# Fitting a minibinder to a mycobacterial antitoxin domain

A glutamate stands out at this site, its acidic side chain projecting from a helix near a phenylalanine, leucines and several arginines. It belongs to our target, an antitoxin Xre/MbcA/ParS-like toxin-binding domain-containing protein from Mycobacteriales. All structures and binding changes here are computed, not measured in the lab.

Target sequence: MAADDPLSQQRVLFLADVFSRAQLAKWIGVSPSQTSRWASGEERPGPAAAPALIDLEHVYSRARLVWGGDSARIWMESANAFLGGARPLDVLLTDGPARVLQALDAEMWGGAA

Starting binder, 64 residues: SRKEIAKKMVKYAIEVMKKEPEIKKLLEEMLKKLENGEVPDEIIKEFLSKSLFDQILFVQKYIS

This is the structural model for those sequences.
Amino acid sequence: MAADDPLSQQRVLFLADVFSRAQLAKWIGVSPSQTSRWASGEERPGPAAAPALIDLEHVYSRARLVWGGDSARIWMESANAFLGGARPLDVLLTDGPARVLQALDAEMWGGAA
Amino acid sequence: SRKEIAKKMVKYAIEVMKKEPEIKKLLEEMLKKLENGEVPDEIIKEFLSKSLFDQILFVQKYIS
Repeated sequence: MAADDPLSQQRVLFLADVFSRAQLAKWIGVSPSQTSRWASGEERPGPAAAPALIDLEHVYSRARLVWGGDSARIWMESANAFLGGARPLDVLLTDGPARVLQALDAEMWGGAA
Repeated sequence: SRKEIAKKMVKYAIEVMKKEPEIKKLLEEMLKKLENGEVPDEIIKEFLSKSLFDQILFVQKYIS
């Protein structure tokens, strides 16, 4: 389960560098001190948070292939027409990564037309 | 192509893991295998289905 992520500390550090610890904590719905303990390796993310962290990292790393780092982060936080005006970040945290990855594929293939 | 995308993901993983020399070596071996056409298409497809950090774990398992 979530405790079986051998790279959980590295994943949190990666995400915190991209989005900040405060913003990551807000999105995951945990305290900043909890995020700090994850980053230090003192504590691992629990079963509610670990899937969200994995999904967030999955979508960001895929978006990074399409636009590069800063543009990928901005895209995730901006209202998106393919998602009915929702932010990809919100859809990801509510519905999981599938629809967001489809939106990225549309940007890569269909949106270019 | 899936192969070209996989190479880009492995190169990014190498940068992310630059302070982890043992993991970095395994990723460099994976990159060489991809460049040489030594990774079956089925494996590339499975690799690309994963997040960056799960791709790193996948490479550790595949190369070992």

Binder helix 1 lies against target Q10, F14, R64 and L65. Helix 4 begins at the glutamate, target E57, and extends toward target P6 and L7. Each step mutates the parent, meaning the best binder so far.

## The approach to target E57

Step 1 changes M to Q at position 9, Y to F at 12, K to Y at 50 and L to F at 52. Predicted affinity falls. In the parent, M9 rests on target L65, Y12 meets target F14 and R64, K50 grazes target H58, and L52 lies against target F14. The variant cannot be placed reliably, and no single mutation can be blamed.

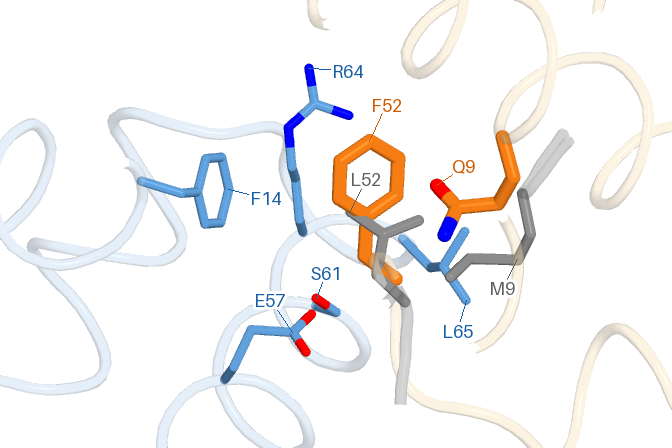
L to F at 52 and M to Q at 9 near target F14, E57 and L65, with old side chains gray, new ones orange and target residues blue. Each close-up shows one of several predicted models, with close polar atoms joined by dashes; the description keeps to bonds found in a majority of the models.

Step 2 changes Y to P at position 12 and F to M at 53, and predicted affinity holds about level, so the parent stays. P12 gives up the tyrosine's packing and its hydrogen bond to target R64. M53 still covers target L7, Q10, R11, F14 and E57, though without the backbone hydrogen bond to the glutamate. A flexible hydrophobic chain can apparently stand in for the ring.

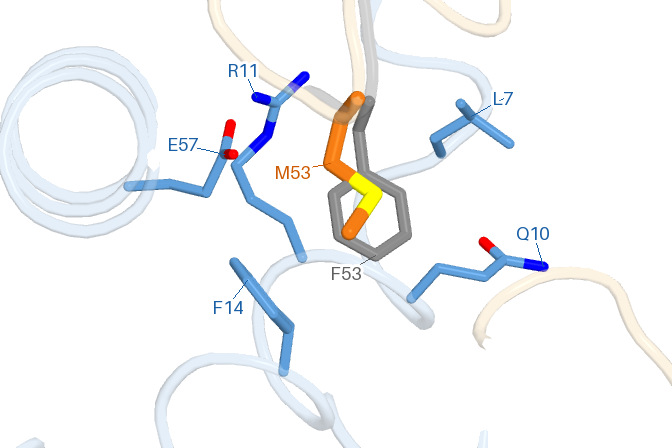
F to M at 53 among target L7, Q10, R11, F14 and E57.

Step 3 pairs S to K at position 51 with L to I at 57. The predicted effect is negative. Binder S51 hydrogen-bonds to target R11 and E57, while L57 covers target P6 and L7. No dependable arrangement emerges for the variant, but a long, positive lysine plausibly fits poorly where a small hydroxyl sits beside an arginine.

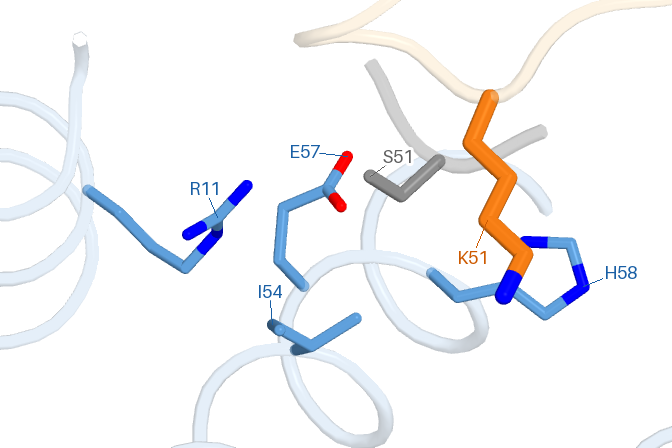
S to K at 51 beside target R11, I54, E57 and H58.

Step 4 changes only L to F at position 52, and the result is expected to be a weaker binder. L52 touches target F14 while its backbone hydrogen-bonds to target E57. With the larger ring, the binder's placement becomes uncertain, suggesting that this parent accommodates it poorly.

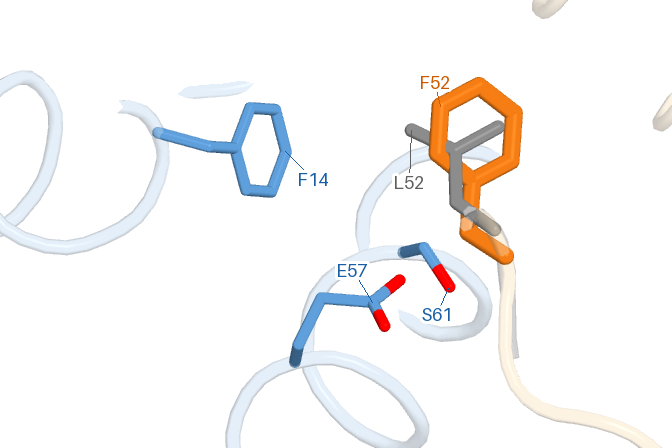
L to F at 52 beside target F14, E57 and S61.

## Helix 4 and the patch around target L7

Step 5 changes D to N at position 54 and L to I at 57. Predicted affinity rises, and both mutations carry forward. The salt bridge from D54 to target R11 becomes a hydrogen bond from neutral N54, while I57 keeps the packing against target P6 and L7. These contacts do not explain the gain or say which mutation supplies it, but the salt bridge appears dispensable.

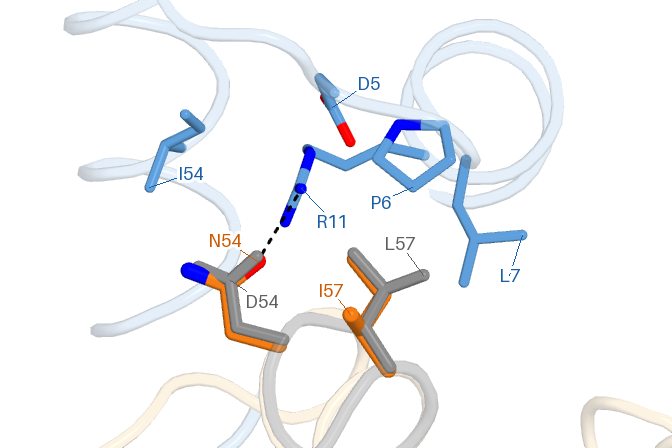
L to I at 57 and D to N at 54 near target D5, P6, L7 and R11.

Step 6, L to Y at position 48 with F to M at 53, leaves predicted affinity essentially unchanged, and neither is kept. Where L48 only brushes target R62, Y48 makes a backbone hydrogen bond, and binder K8 gains a bond to the backbone of target L65. M53 preserves the phenylalanine's contacts. Extra hydrogen bonds need not add up to a better prediction.

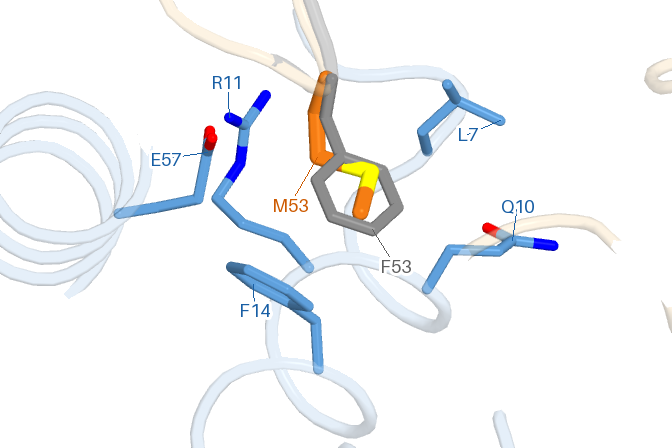
F to M at 53 with target L7, Q10, R11, F14 and E57.

Step 7 changes Y to F at position 12, S to A at 51, F to K at 53 and I to K at 57. Predicted affinity falls sharply. No convincing complex forms. Alanine lacks the hydroxyl that bonds to target R11 and E57, and lysines replace hydrophobic residues lying on target L7. Burying charge there is probably costly, although the effects cannot be separated.

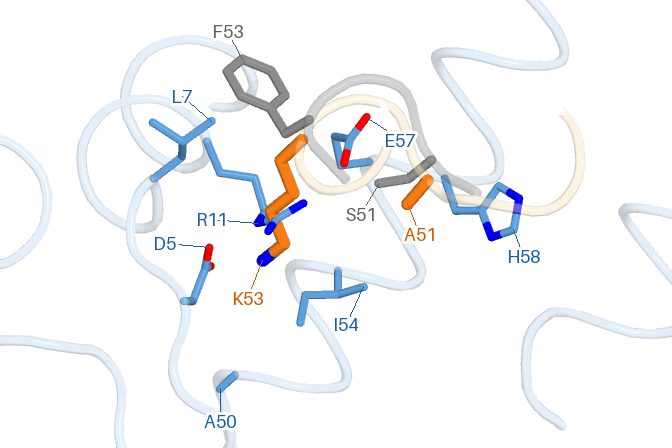
F to K at 53 and S to A at 51, overlaid on the parent's pose near target L7, R11, E57 and H58.

Step 8 changes F to S at position 53 alone. The predicted effect is strongly negative, and the binder has no well-defined placement. Serine is too small to span the surface from target L7 to F14 and E57. Together with the methionine variants, this suggests that position 53 needs hydrophobic bulk.

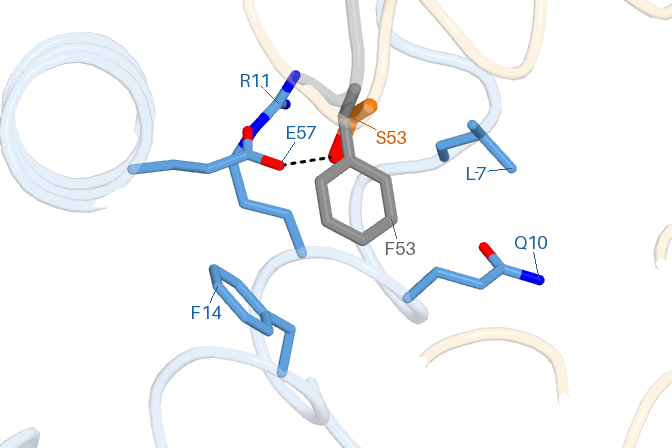
F to S at 53 facing target L7, Q10, R11, F14 and E57.

## Around target F14 and R64

Step 9 combines Y to D at position 12 with L to F at 52 and is expected to give a much weaker binder. Its bound geometry is unresolved. The drop exceeds that for F52 alone, though the parents differ. Perhaps a short, charged aspartate is poorly suited to the spot where Y12 leans on target F14 and R64.

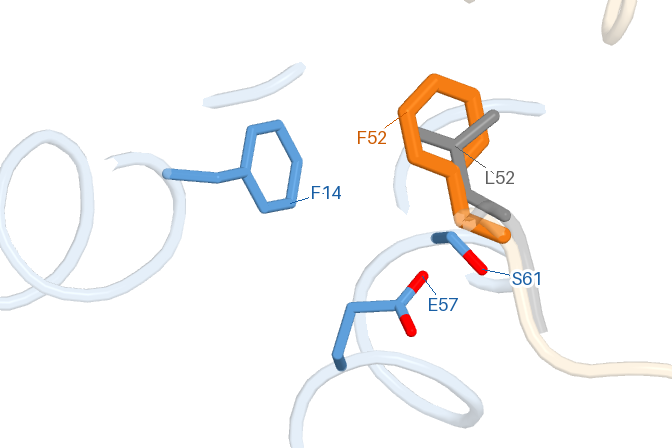
L to F at 52 near target F14, E57 and S61.

Step 10 changes Y to M at position 12. Predicted affinity rises, and M12 joins the parent. Its packing shifts from target F14 and R64 to target R64 and L65. Flexible methionine may fit the leucine and the arginine's hydrocarbon stem better than a rigid ring does. This gain belongs to a single mutation.

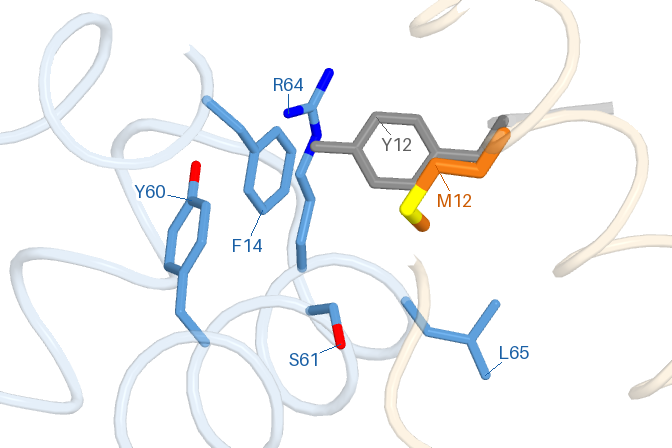
Y to M at 12 near target F14, S61, R64 and L65.

## The binder loop beside target H58

Step 11 changes S to Q at position 51 and F to L at 53, and predicted affinity falls steeply. With no trustworthy complex, we reason from the parent. Glutamine may be too long to reproduce the serine's bonds to target R11 and E57, and leucine may fill the phenylalanine's place less well than methionine does.

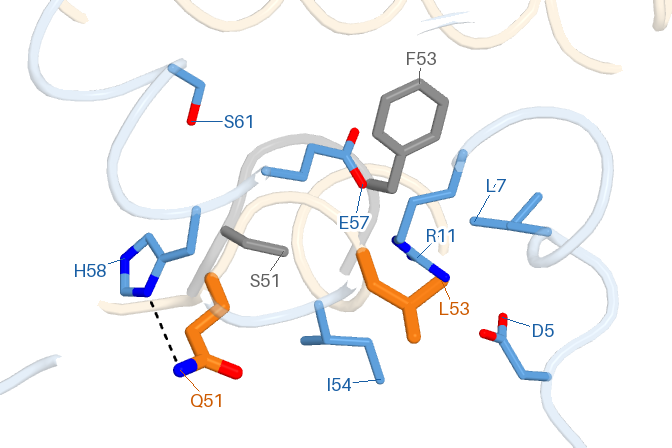
F to L at 53 and S to Q at 51 near target L7, R11, E57 and H58.

Step 12 changes M to I at position 9, K to Q at 50, S to T at 51 and I to A at 57. The predicted effect is strongly negative. I9 still meets target L65, but Q50 loses the backbone bond to target R62, and A57 scarcely reaches target L7. T51 stays against target H58 yet, despite its hydroxyl, no longer bonds to target R11 or E57.

Elsewhere, I5 leaves target W109, L52 leaves target F14, and F53 loses its backbone bond to target E57. A new hydrogen bond from E20 to target Q10 apparently cannot offset this general loosening.

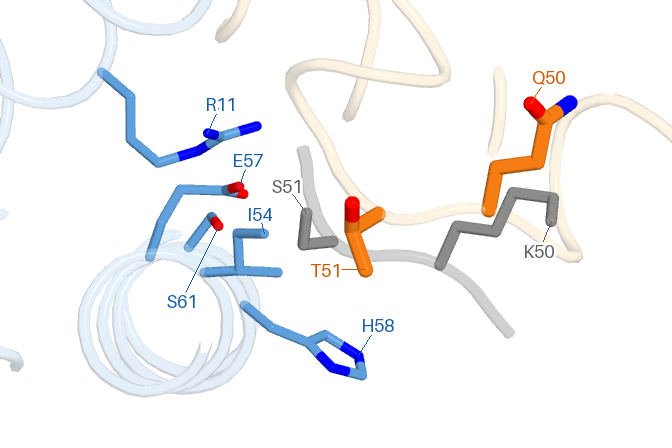
S to T at 51 and K to Q at 50 near target R11, E57 and H58.

Step 13 changes S to Y at position 1, M to S at 17, S to T at 51 and F to Y at 53. The variant is expected to be a far weaker binder, and its placement is unclear. S1 has no lasting contact to lose, whereas M17 covers target L7 and Q10. Shrinking that residue, branching position 51 or adding a hydroxyl at 53 could each contribute.

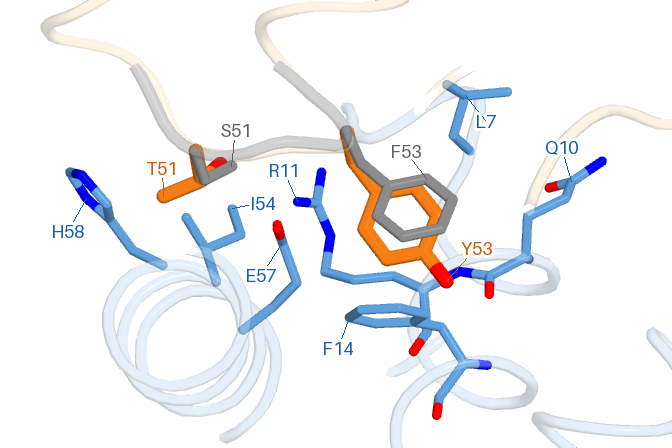
F to Y at 53 and S to T at 51, overlaid on the parent's pose near target L7, R11, F14 and E57.

## Target R62 and the edges of the interface

Step 14 changes I to Y at position 5, K to E at 45, L to F at 52 and I to L at 63. The predicted effect is positive, and all are kept. Where I5 touches target M108 and W109, Y5 meets target R62, L65 and M108, hydrogen-bonding to the arginine. M9 gains contact with target R62 and M12 with target S61, while M17 leaves target Q10 and S51 loses its bond to target R11.

E45 and L63 make no stable target contact, and F52 keeps the leucine's partners. The ring that lowers predicted affinity in step 4 is thus accommodated here, possibly because helix 1 now sits differently. That does not show that F52 itself helps.

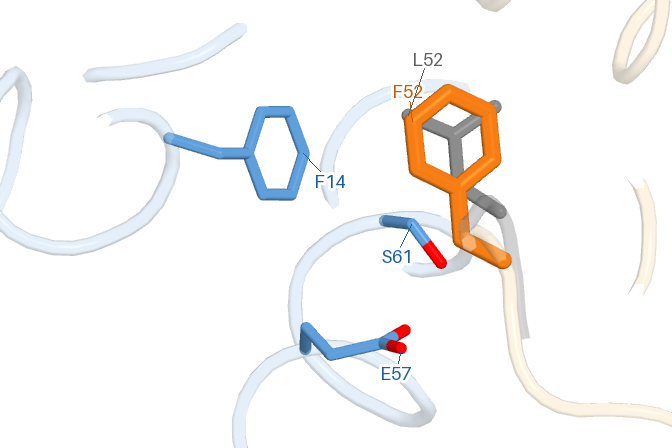
L to F at 52 with target F14, E57 and S61.

Step 15 changes K to E at position 8, E to R at 20, L to R at 48 and I to L at 57. Predicted affinity falls heavily. Positions 8 and 57 keep their packing partners, R20 only skims target L7 and Q10, and M17 regains target Q10. R48, however, puts positive charge near target R62, where L48 makes a backbone hydrogen bond. Repulsion is a likely cause, though it is not isolated.

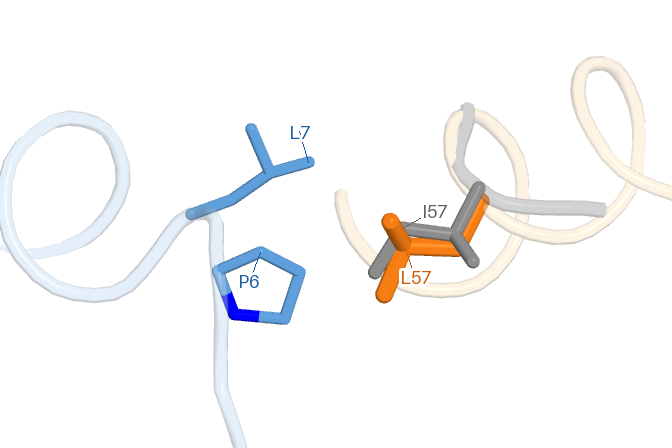
I to L at 57 beside target P6 and L7.

Step 16 changes V to I at position 10 and Q to M at 60. This variant is expected to be a stronger binder, and both mutations are kept. Neither position consistently touches the target before or after, and Y5 loses contact with target M108. The contacts leave the gain unexplained, though better packing within the binder is one possibility.

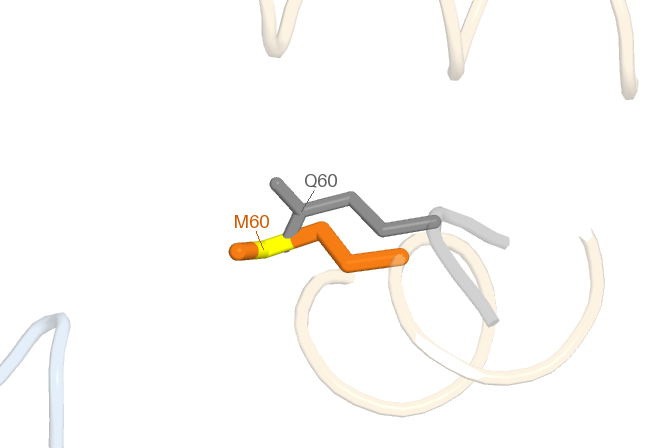
Q to M at 60, with no target residue close enough to draw.

## The whole interface

Step 16 gives the best design overall, with a confidently modelled interface and predicted affinity far above the start. It carries Y5, I10, M12, E45, F52, N54, I57, M60 and L63.

Final binder: SRKEYAKKMIKMAIEVMKKEPEIKKLLEEMLKKLENGEVPDEIIEEFLSKSFFNQIIFVMKYLS

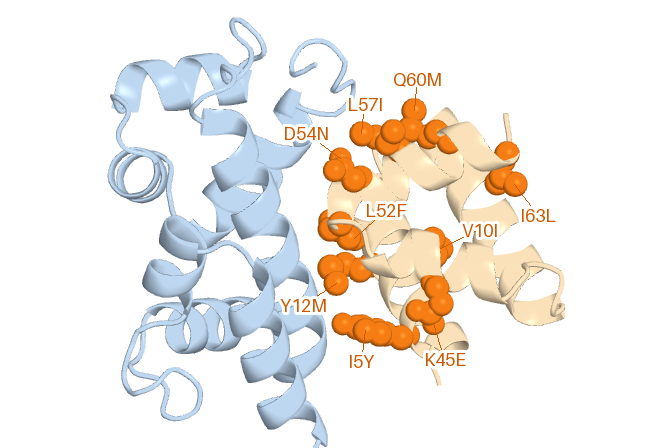
The final complex, with the target pale blue, the binder pale orange and side chains that differ from the start as orange spheres.

The predictions favor a helix that begins at target E57, with hydrogen bonds from a small serine at binder position 51 and from the backbone at 52 and 53. Position 53 needs hydrophobic bulk, with phenylalanine retained and methionine apparently tolerated. Position 52 covers target F14 with leucine or, depending on its surroundings, phenylalanine. Neutral asparagine at 54 suffices beside target R11.

On the flanks, they favor isoleucines at 56 and 57 over the patch at target P6 and L7, and methionines at 9 and 12 against target L65 and its neighboring arginines. The binder backbone at 48 and 50 engages target R62.

The clearest thing to avoid is a small polar residue at 53. On the weaker evidence of combined mutations, the predictions also disfavor replacing S51, shrinking 57, putting charge at 12, 53 or 57, and bringing a positive side chain close to target R62.